# Side-chain changes in an antibody Fv directed at a bacterial PC4-domain protein

An aspartate projects from a loop of the target, a bacterial transcriptional coactivator p15 (PC4) C-terminal domain-containing protein, flanked in sequence by a proline and a tyrosine. The rest of the site includes strands that mix acidic and hydrophobic side chains, together with the N-terminal segment. The binder is an antibody Fv.

Target sequence: MAQLNFNIEDICGTLSENKDGWRKELTYISWNNRAAKFDLRSWDPDYQAMTKGITLTKDELIKLKEILNEMDFDKY

Starting design: VH: QVQLVQSGAEVKKPGSSVKVSCKASGGKFRIYSISWVRQAPGQGLEYLGYIRMYRGFARYNQKFKGRVTITADKSTSTAYMELSSLRSEDTAVYYCARQERITAVGPSPDYWGQGTMVTVSS VL: DVVMTQSPLSLPVTLGQPASISCRSSQSVLFNNGENLLYWFQQRPGQSPRRLIYKASNRDSGVPDRFSGSGSGTDFTLKISRVEAEDVGVYYCMQILERLPTFGQGTKLEIK

Modelled complex:
């Protein structure tokens, strides 16, 4: 599969790591030389392969933070 | 301002090993890679490998497989390159170089250390 | 492995005259987004290498506009429109497609 052009500018945090070293990460990333956005997906240890993921604007990420802060995770 | 400061020159005997350090400072982004490149006297540049400092993951030139080890100490922002089973043809200046960001392709270093002369002689 | 071949290997130039350095790759370094993953480095005497050109034709910050890169696929050129004394050194092309980067042999630029 052809690899997408990207520039990871920051790794904001790691949510999980599996036994093969893949990490689910929140990154600040530019796709195809466009302005950087936030992104959630899993990456291999050398950032050569990735899962499908979702891109979030700064405003969407701020809303996600507000939603998460109001949640009671014990109910799930 | 990114700066890369390498350890001092070394003289080694054949069959021994050498470990060169590269301390990175400055820069806006905490994720980056450190590449190691060498240059034998009068010769061109030869790429040894790189390490992604944040994860500690290293990738090596197959030519040096089994002889080169690249490691990182993230707490001191220092990368290390160790070359074992030294031969006279390993005499070279060893450079570290830094690239910020992670891309879909190999590193394109834009900041270079001062170089470390390693001389292998009997 | 992608082999990078430079010519000439030695380039004596009269001060103020243009210079041209060729770089050929053993396979295309054109990425699927249309960018050529070809880079030029300058190494002045006694100094560490310095990146001049990224992605075939883009000058790095602080690089004088007398330097220009061109080409696509397998054939690339670095040009200096008017050589100055400070341009003496060795110039390397490098590719970064997918694997570890590889350098050309270098072209030594000297003032006649």
């Amino acid at each position: 599969m052809a690899q997408l052009n990207f520039n990871i500018e920051d790794i904001c945090g790691t949510l999980s790591e599996n036994k093969d070293g893949w990490r689910k990460e929140l990154t600040y990333i530019s796709w195809n030389n466009r302005a950087a956005k936030f992104d959630l997906r899993s990456w291999d240890p050398d950032y050569q392969a990735m899962t499908k993921g979702i891109t979030l604007t700064k405003d969407e990420l701020i809303k996600l933070k507000e939603i998460l802060n109001e949640m009671d995770f014990d109910k799930y | 301002q990114v700066q890369l400061v390498q350890s001092g020159a070394e003289v080694k005997k054949p069959g021994s090993s050498v470990k060169v350090s590269c301390k990175a400072s400055g820069g806006k982004f905490r994720i980056y890679s450190i590449s190691w490149v060498r240059q034998a006297p009068g010769q061109g540049l030869e790429y040894l490998g790189y390490i992604r400092m944040y994860r500690g993951f290293a990738r090596y030139n197959q030519k040096f497989k089994g002889r080169v080890t690249i490691t990182a100490d993230k707490s001191t922002s220092t990368a290390y390159m160790e070359l074992s089973s030294l031969r006279s043809e390993d005499t070279a200046v060893y450079y570290c170089a830094r690239q910020e960001r992670i891309t879909a392709v190999g590193p394109s270093p834009d900041y270079w250390g001062q170089g470390t002369m390693v001389t292998v002689s009997s | 492995d992608v082999v990078m071949t430079q010519s000439p290997l030695s380039l004596p130039v009269t001060l103020g005259q243009p210079a041209s350095i060729s770089c050929r790759s053993s396979q295309s370094v054109l990425f699927n987004n249309g960018e050529n993953l070809l880079y030029w480095f300058q190494q002045r005497p006694g100094q560490s290498p310095r990146r001049l050109i990224y992605k075939a034709s883009n000058r790095d910050s602080g690089v004088p506009d007398r330097f220009s890169g061109s080409g696509s696929g397998t054939d690339f050129t670095l040009k200096i429109s008017r050589v100055e004394a400070e341009d003496v050194g060795v110039y390397y092309c490098m590719q970064i497609l997918e694997r570890l980067p590889t350098f050309g042999q270098g072209t030594k630029l000297e003032i006649k």

All structures and outcomes here come from computational prediction, and none has been confirmed by experiment. Binder residues are marked HC (heavy chain) or LC (light chain), and unmarked residues belong to the target, whose loop aspartate is D46. Numbering runs sequentially along each chain and follows no antibody convention. Each round modifies the current lead, initially the starting design, and is judged against it.

## Round 1: HC A104L

HC A104 in CDR-H3, which rests against target Q3 and F6, is enlarged to leucine. Predicted binding is much weaker, and the variant cannot be placed reliably on the target. The loop probably lies too close to the N-terminal segment to admit a branched side chain.

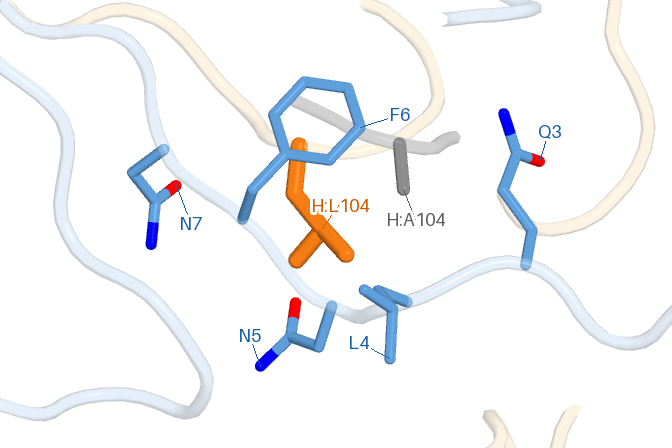
HC A104L beside target Q3, N5 and F6, with the old side chain in gray, the new one in orange and target residues in blue. Here and below, any dashes link polar atoms that lie close in one sampled model; some don't hold up in repeat predictions, and the text doesn't count them.

## Round 2: HC R52G

Glycine replaces HC R52 in CDR-H2, which forms a salt bridge with D46, hydrogen-bonds to its backbone and leans on Y47. The change is predicted to be severely damaging. No dependable complex emerges, plausibly because glycine offers the target loop no side chain and also makes CDR-H2 more flexible.

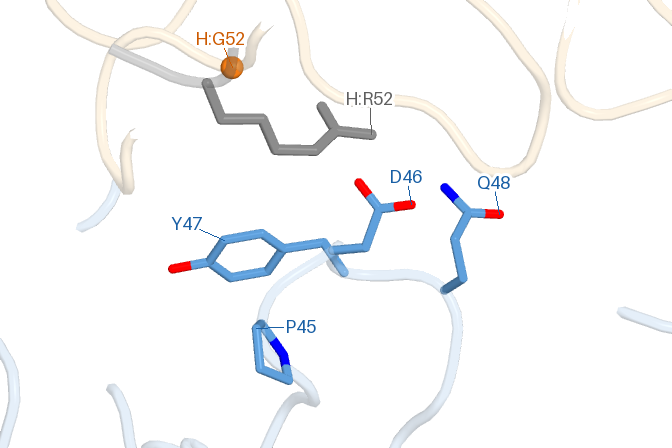
HC R52G with target P45, D46, Y47 and Q48.

## Round 3: HC I31V/D110P

HC I31 in CDR-H1, which touches D10 and I11, is shortened to valine, while HC D110 in CDR-H3, which has no consistent target partner, becomes proline. Predicted affinity rises sharply, and this variant becomes the current lead.

The valine lies along I8, E9, D10 and I11, and HC R101 gains contact with N7 and I8, although LC N32 loses its hydrogen bond to the Q3 backbone. A smaller residue may let the strand settle closer, and proline may stiffen the base of CDR-H3, but their contributions cannot be separated.

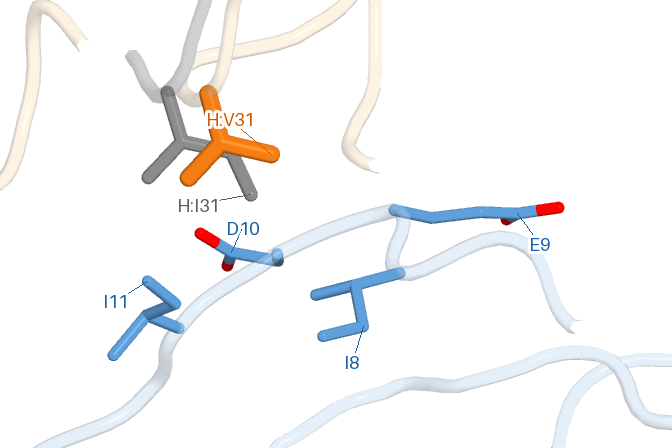
HC I31V alongside target I8, E9, D10 and I11.

## Round 4: HC R55L

Leucine replaces HC R55 in CDR-H2. The arginine pairs with E17, hydrogen-bonds to the G21 backbone and lies against P45 and the similarly charged R23. Predicted affinity falls steeply.

Leucine touches R23 and Y47 but makes neither polar link, and HC V31 parts from I8. The bonds to E17 and G21 appear to outweigh any repulsion between the arginines.

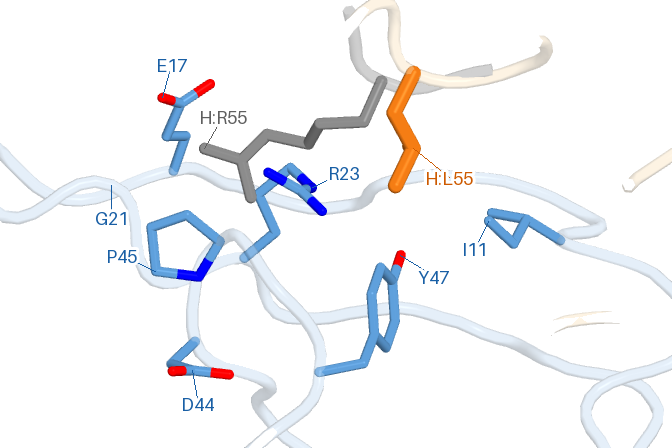
HC R55L among target E17, G21, R23, P45 and Y47.

## Round 5: HC R52K

HC R52, bonded to both the side chain and the backbone of D46, is exchanged for lysine. The change is expected to hurt greatly.

Lysine finds no lasting partner, and HC Y50 also loses its hydrogen bond and packing with D46. Positive charge alone thus seems insufficient, perhaps because a flexible chain ending in an amine cannot reproduce the shape and bonding of the flat guanidinium group.

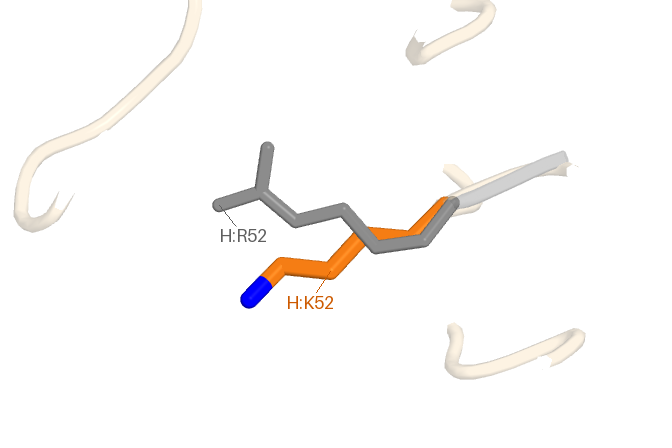
The old and new side chains of HC R52K.

## Round 6: HC R52L

The same arginine, HC R52, with its salt bridge and backbone hydrogen bond to D46, now becomes leucine. Predicted binding is stronger, and the change is carried forward.

Leucine nestles against D46 and Y47, while LC R99 in CDR-L3 takes up the salt bridge and backbone bond to D46. The position apparently needs a side chain that stays engaged with this loop, as arginine and leucine do and glycine and lysine do not. Leucine may have the advantage because it supplies a nonpolar surface while another residue satisfies the charge.

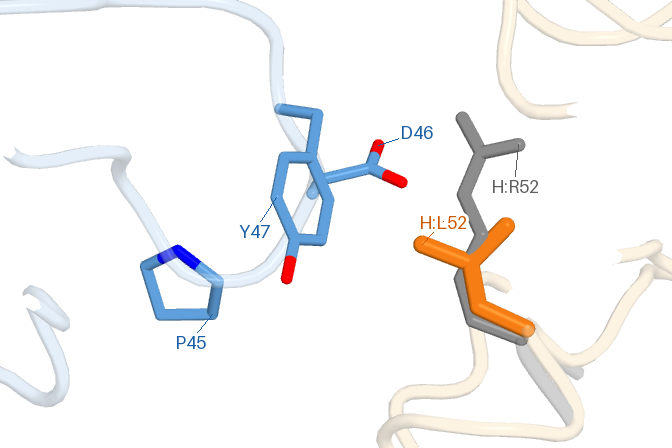
HC R52L next to target P45, D46 and Y47.

## Round 7: HC R59Y/I102S

Tyrosine replaces HC R59 in CDR-H2, which pairs with D46 and hydrogen-bonds to Q48. Serine replaces HC I102 in CDR-H3, which contacts I8 and Y47 and shares a main-chain hydrogen bond with I8. Together they are predicted to diminish binding drastically.

The model settles on no trustworthy arrangement. Removing a charge partner for D46, stripping away hydrophobic contact, or both could be responsible.

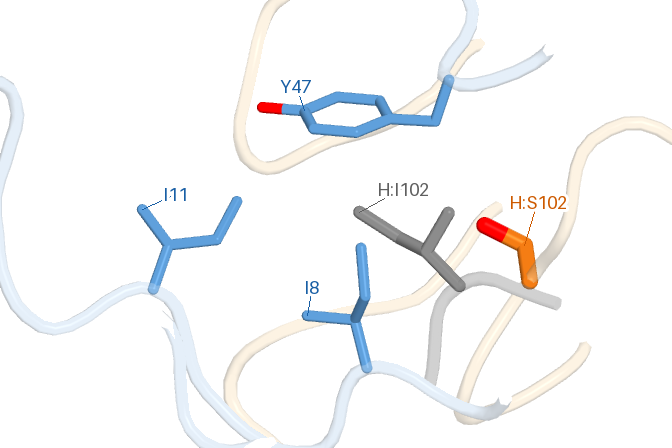
HC I102S with target I8, I11 and Y47.

## Round 8: HC F29K/R30H

In CDR-H1, HC F29 rests on E9 and HC R30 forms a salt bridge with D10. They become lysine and histidine, respectively. Predicted binding is weaker.

The new lysine makes no persistent contact, and histidine only grazes D10 and I11. HC K28 picks up bonds to E9, and HC Y54 bonds to T14, but packing is lost between HC R101 and I8 and E9, and between HC Y50 and D46. The gains seem not to cover the losses, though neither change can be blamed alone.

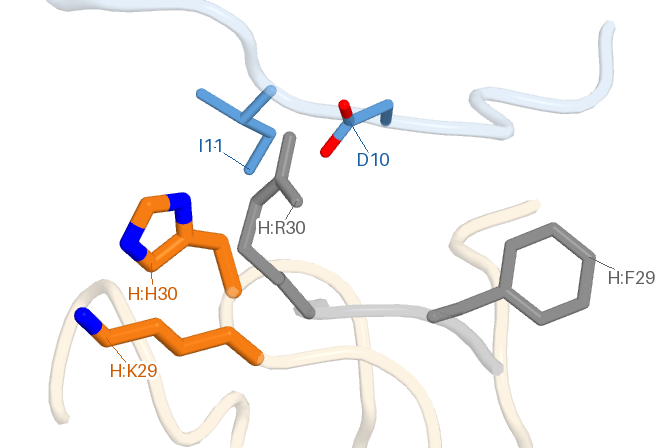
HC F29K/R30H near target D10 and I11.

## Round 9: HC V31K/LC N33S

HC V31, lying along I8 to I11, becomes lysine, and LC N33 in CDR-L1, which just brushes N5, becomes serine. The pair is predicted to be highly damaging, and the binding geometry is left uncertain. A long, charged side chain may not fit the space valine occupies, even with acidic residues nearby, although a role for the LC change cannot be excluded.

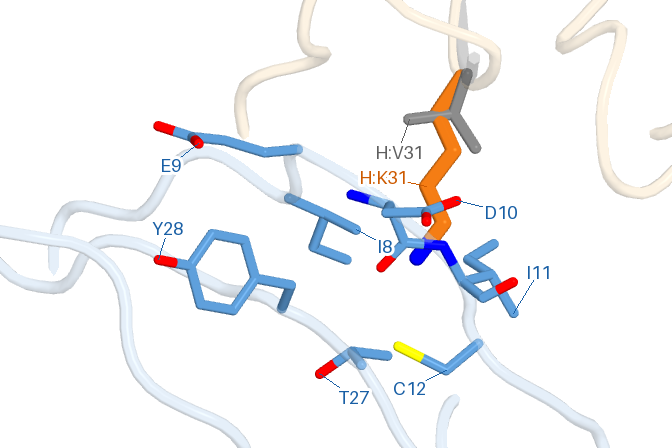
HC V31K with target I8 to C12, T27 and Y28.

## Round 10: HC F29N

Asparagine replaces HC F29, whose ring lies against E9. The change is predicted to be tolerated without benefit, so the current lead stands.

Asparagine hydrogen-bonds to the E9 backbone, LC R99 gains a bond to the Y47 backbone, and HC V31 loses touch with I8. A polar contact can apparently stand in for aromatic packing here.

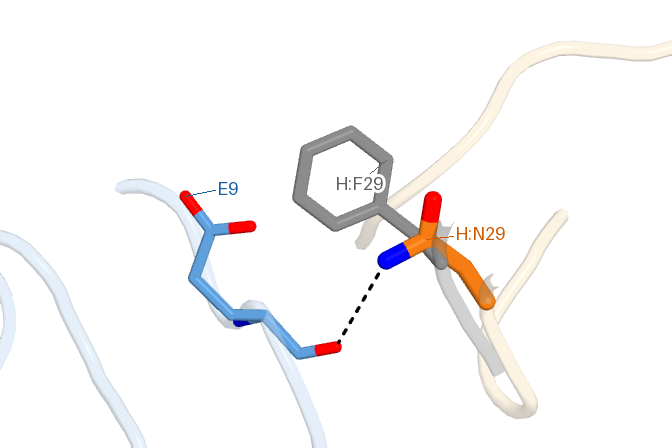
HC F29N beside target E9.

## Round 11: HC I102W

HC I102, set against I8 and Y47 and joined to I8 through the main chain, is changed to tryptophan. Predicted affinity falls a long way, and no credible docked structure results. The indole is probably too large for this space and may pull the backbones apart. Along with the serine variant of round 7, which carried a second change, this suggests a need for moderate hydrophobic bulk.

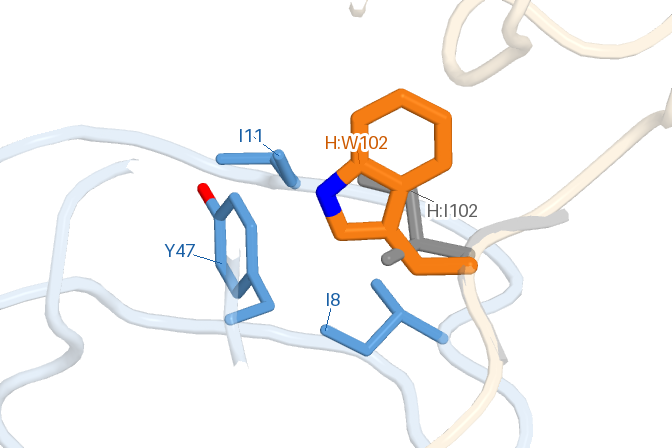
HC I102W among target I8, I11 and Y47.

## Round 12: LC I96A

LC I96 in CDR-L3, which makes no regular contact with the target, is trimmed to alanine. Predicted binding is essentially unchanged, and isoleucine is retained. Alanine also stays off the target, while LC N32 recovers its bond to the Q3 backbone with no evident benefit.

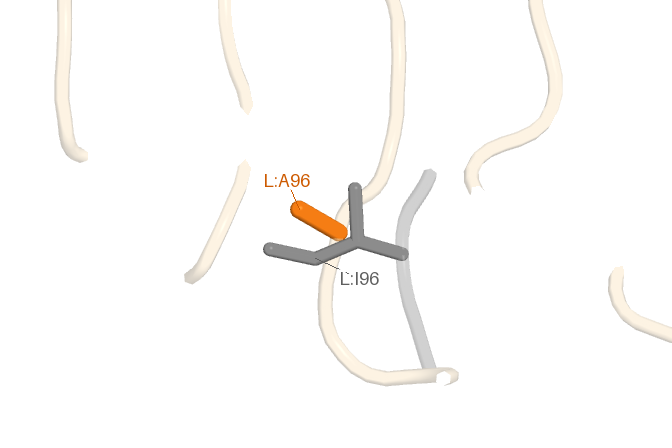
The old and new side chains of LC I96A.

## Round 13: HC P109L

HC P109, a CDR-H3 residue without a stable target contact, becomes leucine. This is predicted to boost binding, and the variant becomes the current lead.

Leucine does not engage the target either. LC N32 regains its bond to the Q3 backbone, but that also happens in round 12 without advantage, so the contacts do not explain the result. An effect on loop conformation is possible.

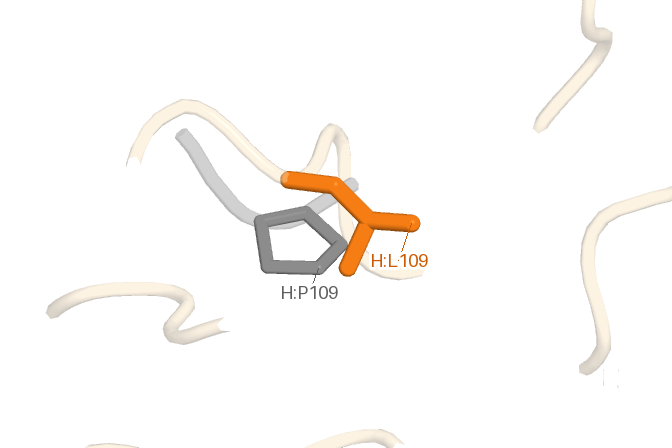
The old and new side chains of HC P109L.

## Round 14: HC V31H/F57H

Histidine replaces both HC V31, which spans I8 to I11, and HC F57 in CDR-H2, which covers P45 and D46. The combination is expected to hurt.

HC H31 hydrogen-bonds to D10 and the I11 backbone but no longer reaches I8 or E9, whereas HC H57 keeps the partners of the phenylalanine. Elsewhere, HC R55 meets Y47 and LC N32 leaves A2. Poorer coverage of the strand is a plausible cause, but the more polar ring at HC 57 may also contribute.

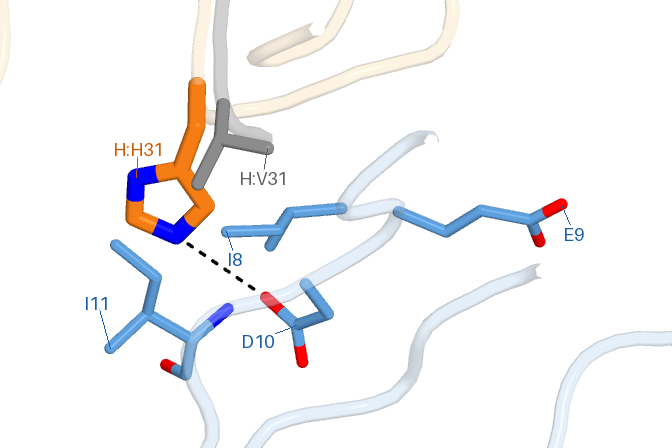
HC V31H alongside target I8, E9, D10 and I11.

## Round 15: HC F57Y

HC F57, lying over P45 and D46, acquires a hydroxyl group as tyrosine. Predicted affinity holds level, and the change is not adopted. Tyrosine covers the same residues, suggesting that the ring provides the useful contact and the hydroxyl adds little.

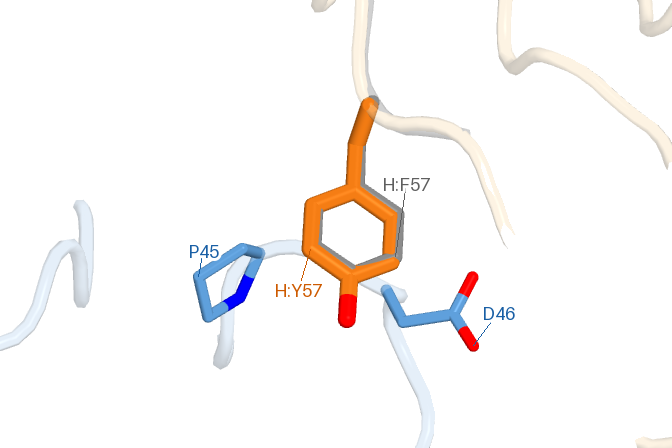
HC F57Y with target P45 and D46.

## Round 16: HC R30K/F57Y

Lysine replaces HC R30, the salt-bridge partner of D10, and tyrosine again replaces HC F57 over P45 and D46. The pair is predicted to be tolerated, leaving the current lead in place.

Tyrosine preserves the ring contacts, lysine only skims E9 and D10, and LC N32 loses contact with A2. Since HC F57Y alone is neutral, the D10 salt bridge seems dispensable, at least while a positive charge remains nearby.

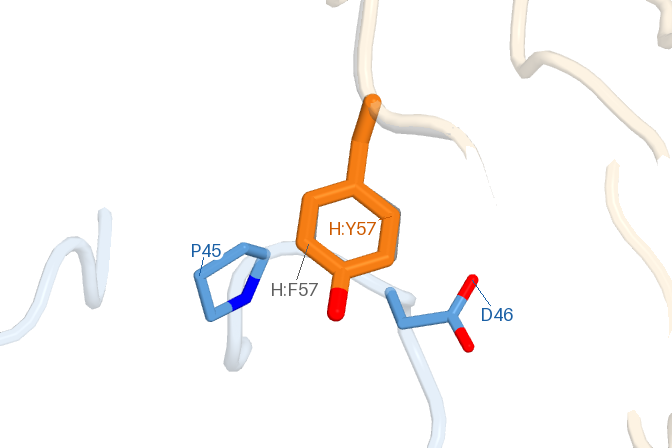
The HC F57Y change beside target P45 and D46.

## Round 17: HC E100T

HC E100 in CDR-H3, which has no sustained contact with the target, is changed to threonine. This is predicted to diminish binding.

Threonine likewise lacks a partner, but other contacts shift. HC V31 and HC R101 both lose I8, HC A104 trades packing against N5 for Q3, and LC N33 settles against N5. The glutamate may help hold CDR-H3 in a shape that suits the target strand.

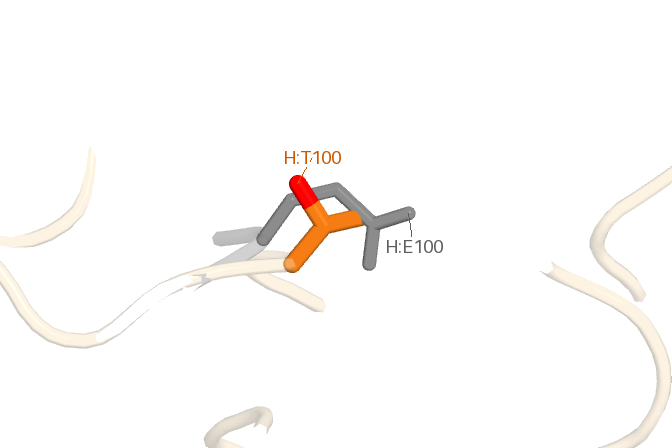
The old and new side chains of HC E100T.

## Round 18: LC N32D

Aspartate replaces LC N32 in CDR-L1, which touches A2 and hydrogen-bonds to the Q3 backbone. Predicted binding is about the same, and asparagine stays. The similarly shaped aspartate keeps both interactions, so the added charge appears to matter little.

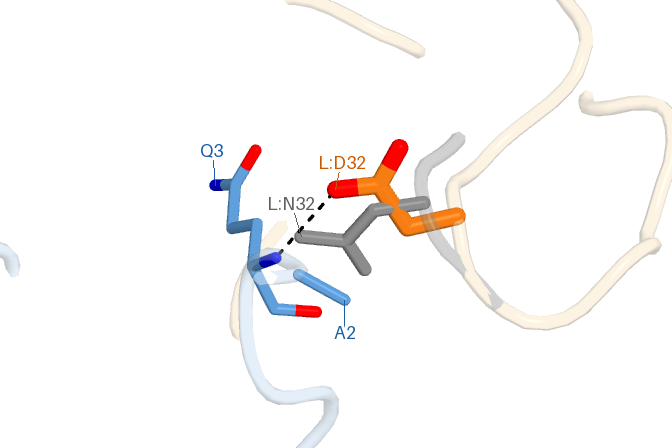
LC N32D next to target A2 and Q3.

## The design carrying HC I31V/R52L/P109L/D110P

The best design of the series combines the changes from rounds 3, 6 and 13 with an unaltered LC. Its predicted binding is much stronger than that of the starting design, and its interface is modelled with confidence.

Final design: VH: QVQLVQSGAEVKKPGSSVKVSCKASGGKFRVYSISWVRQAPGQGLEYLGYILMYRGFARYNQKFKGRVTITADKSTSTAYMELSSLRSEDTAVYYCARQERITAVGPSLPYWGQGTMVTVSS VL: DVVMTQSPLSLPVTLGQPASISCRSSQSVLFNNGENLLYWFQQRPGQSPRRLIYKASNRDSGVPDRFSGSGSGTDFTLKISRVEAEDVGVYYCMQILERLPTFGQGTKLEIK

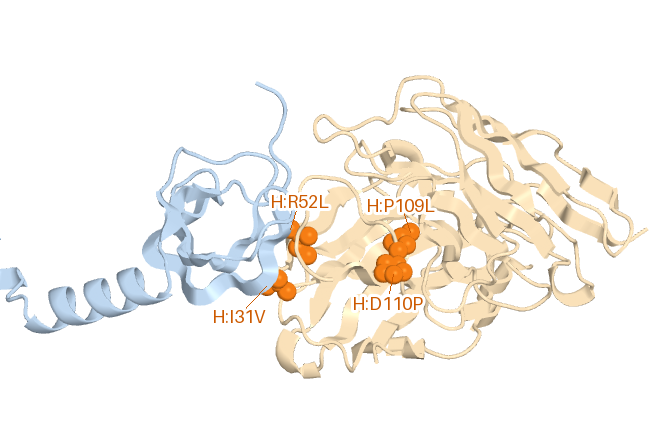
The whole final complex, with the target in pale blue, the binder in pale orange and the side chains of HC I31V/R52L/P109L/D110P as orange spheres.

## What this target wants from a binder

Around target D46, the predictions favor a combination of polar partners and close packing. HC R59 supplies a salt bridge, HC Y50 a hydrogen bond, and LC R99 bonds to the backbone of D46 and Y47. Leucine is preferred at HC 52, ahead of arginine, while glycine and lysine are best avoided. Either phenylalanine or tyrosine serves at HC 57. Nearby, arginine at HC 55, reaching E17 and G21, is strongly favored over leucine.

Along the stretch from F6 to I11, the predictions favor compact nonpolar residues: isoleucine at HC 102 and alanine at HC 104, both of which pair with the target backbone, and valine at HC 31. Added bulk at HC 102 or HC 104 is predicted to be very damaging. Variants with lysine or histidine at HC 31 also fare worse, although all evidence for that position comes from paired changes.

CDR-H3 residues that do not touch the target also count, possibly through loop shape. The favored set is HC E100, HC L109 and HC P110, the last introduced only together with HC V31. There is more freedom at the margins, where HC F29N, HC R30K, LC N32D and LC I96A are all predicted to be tolerated, although HC F29K/R30H shows that this freedom has limits.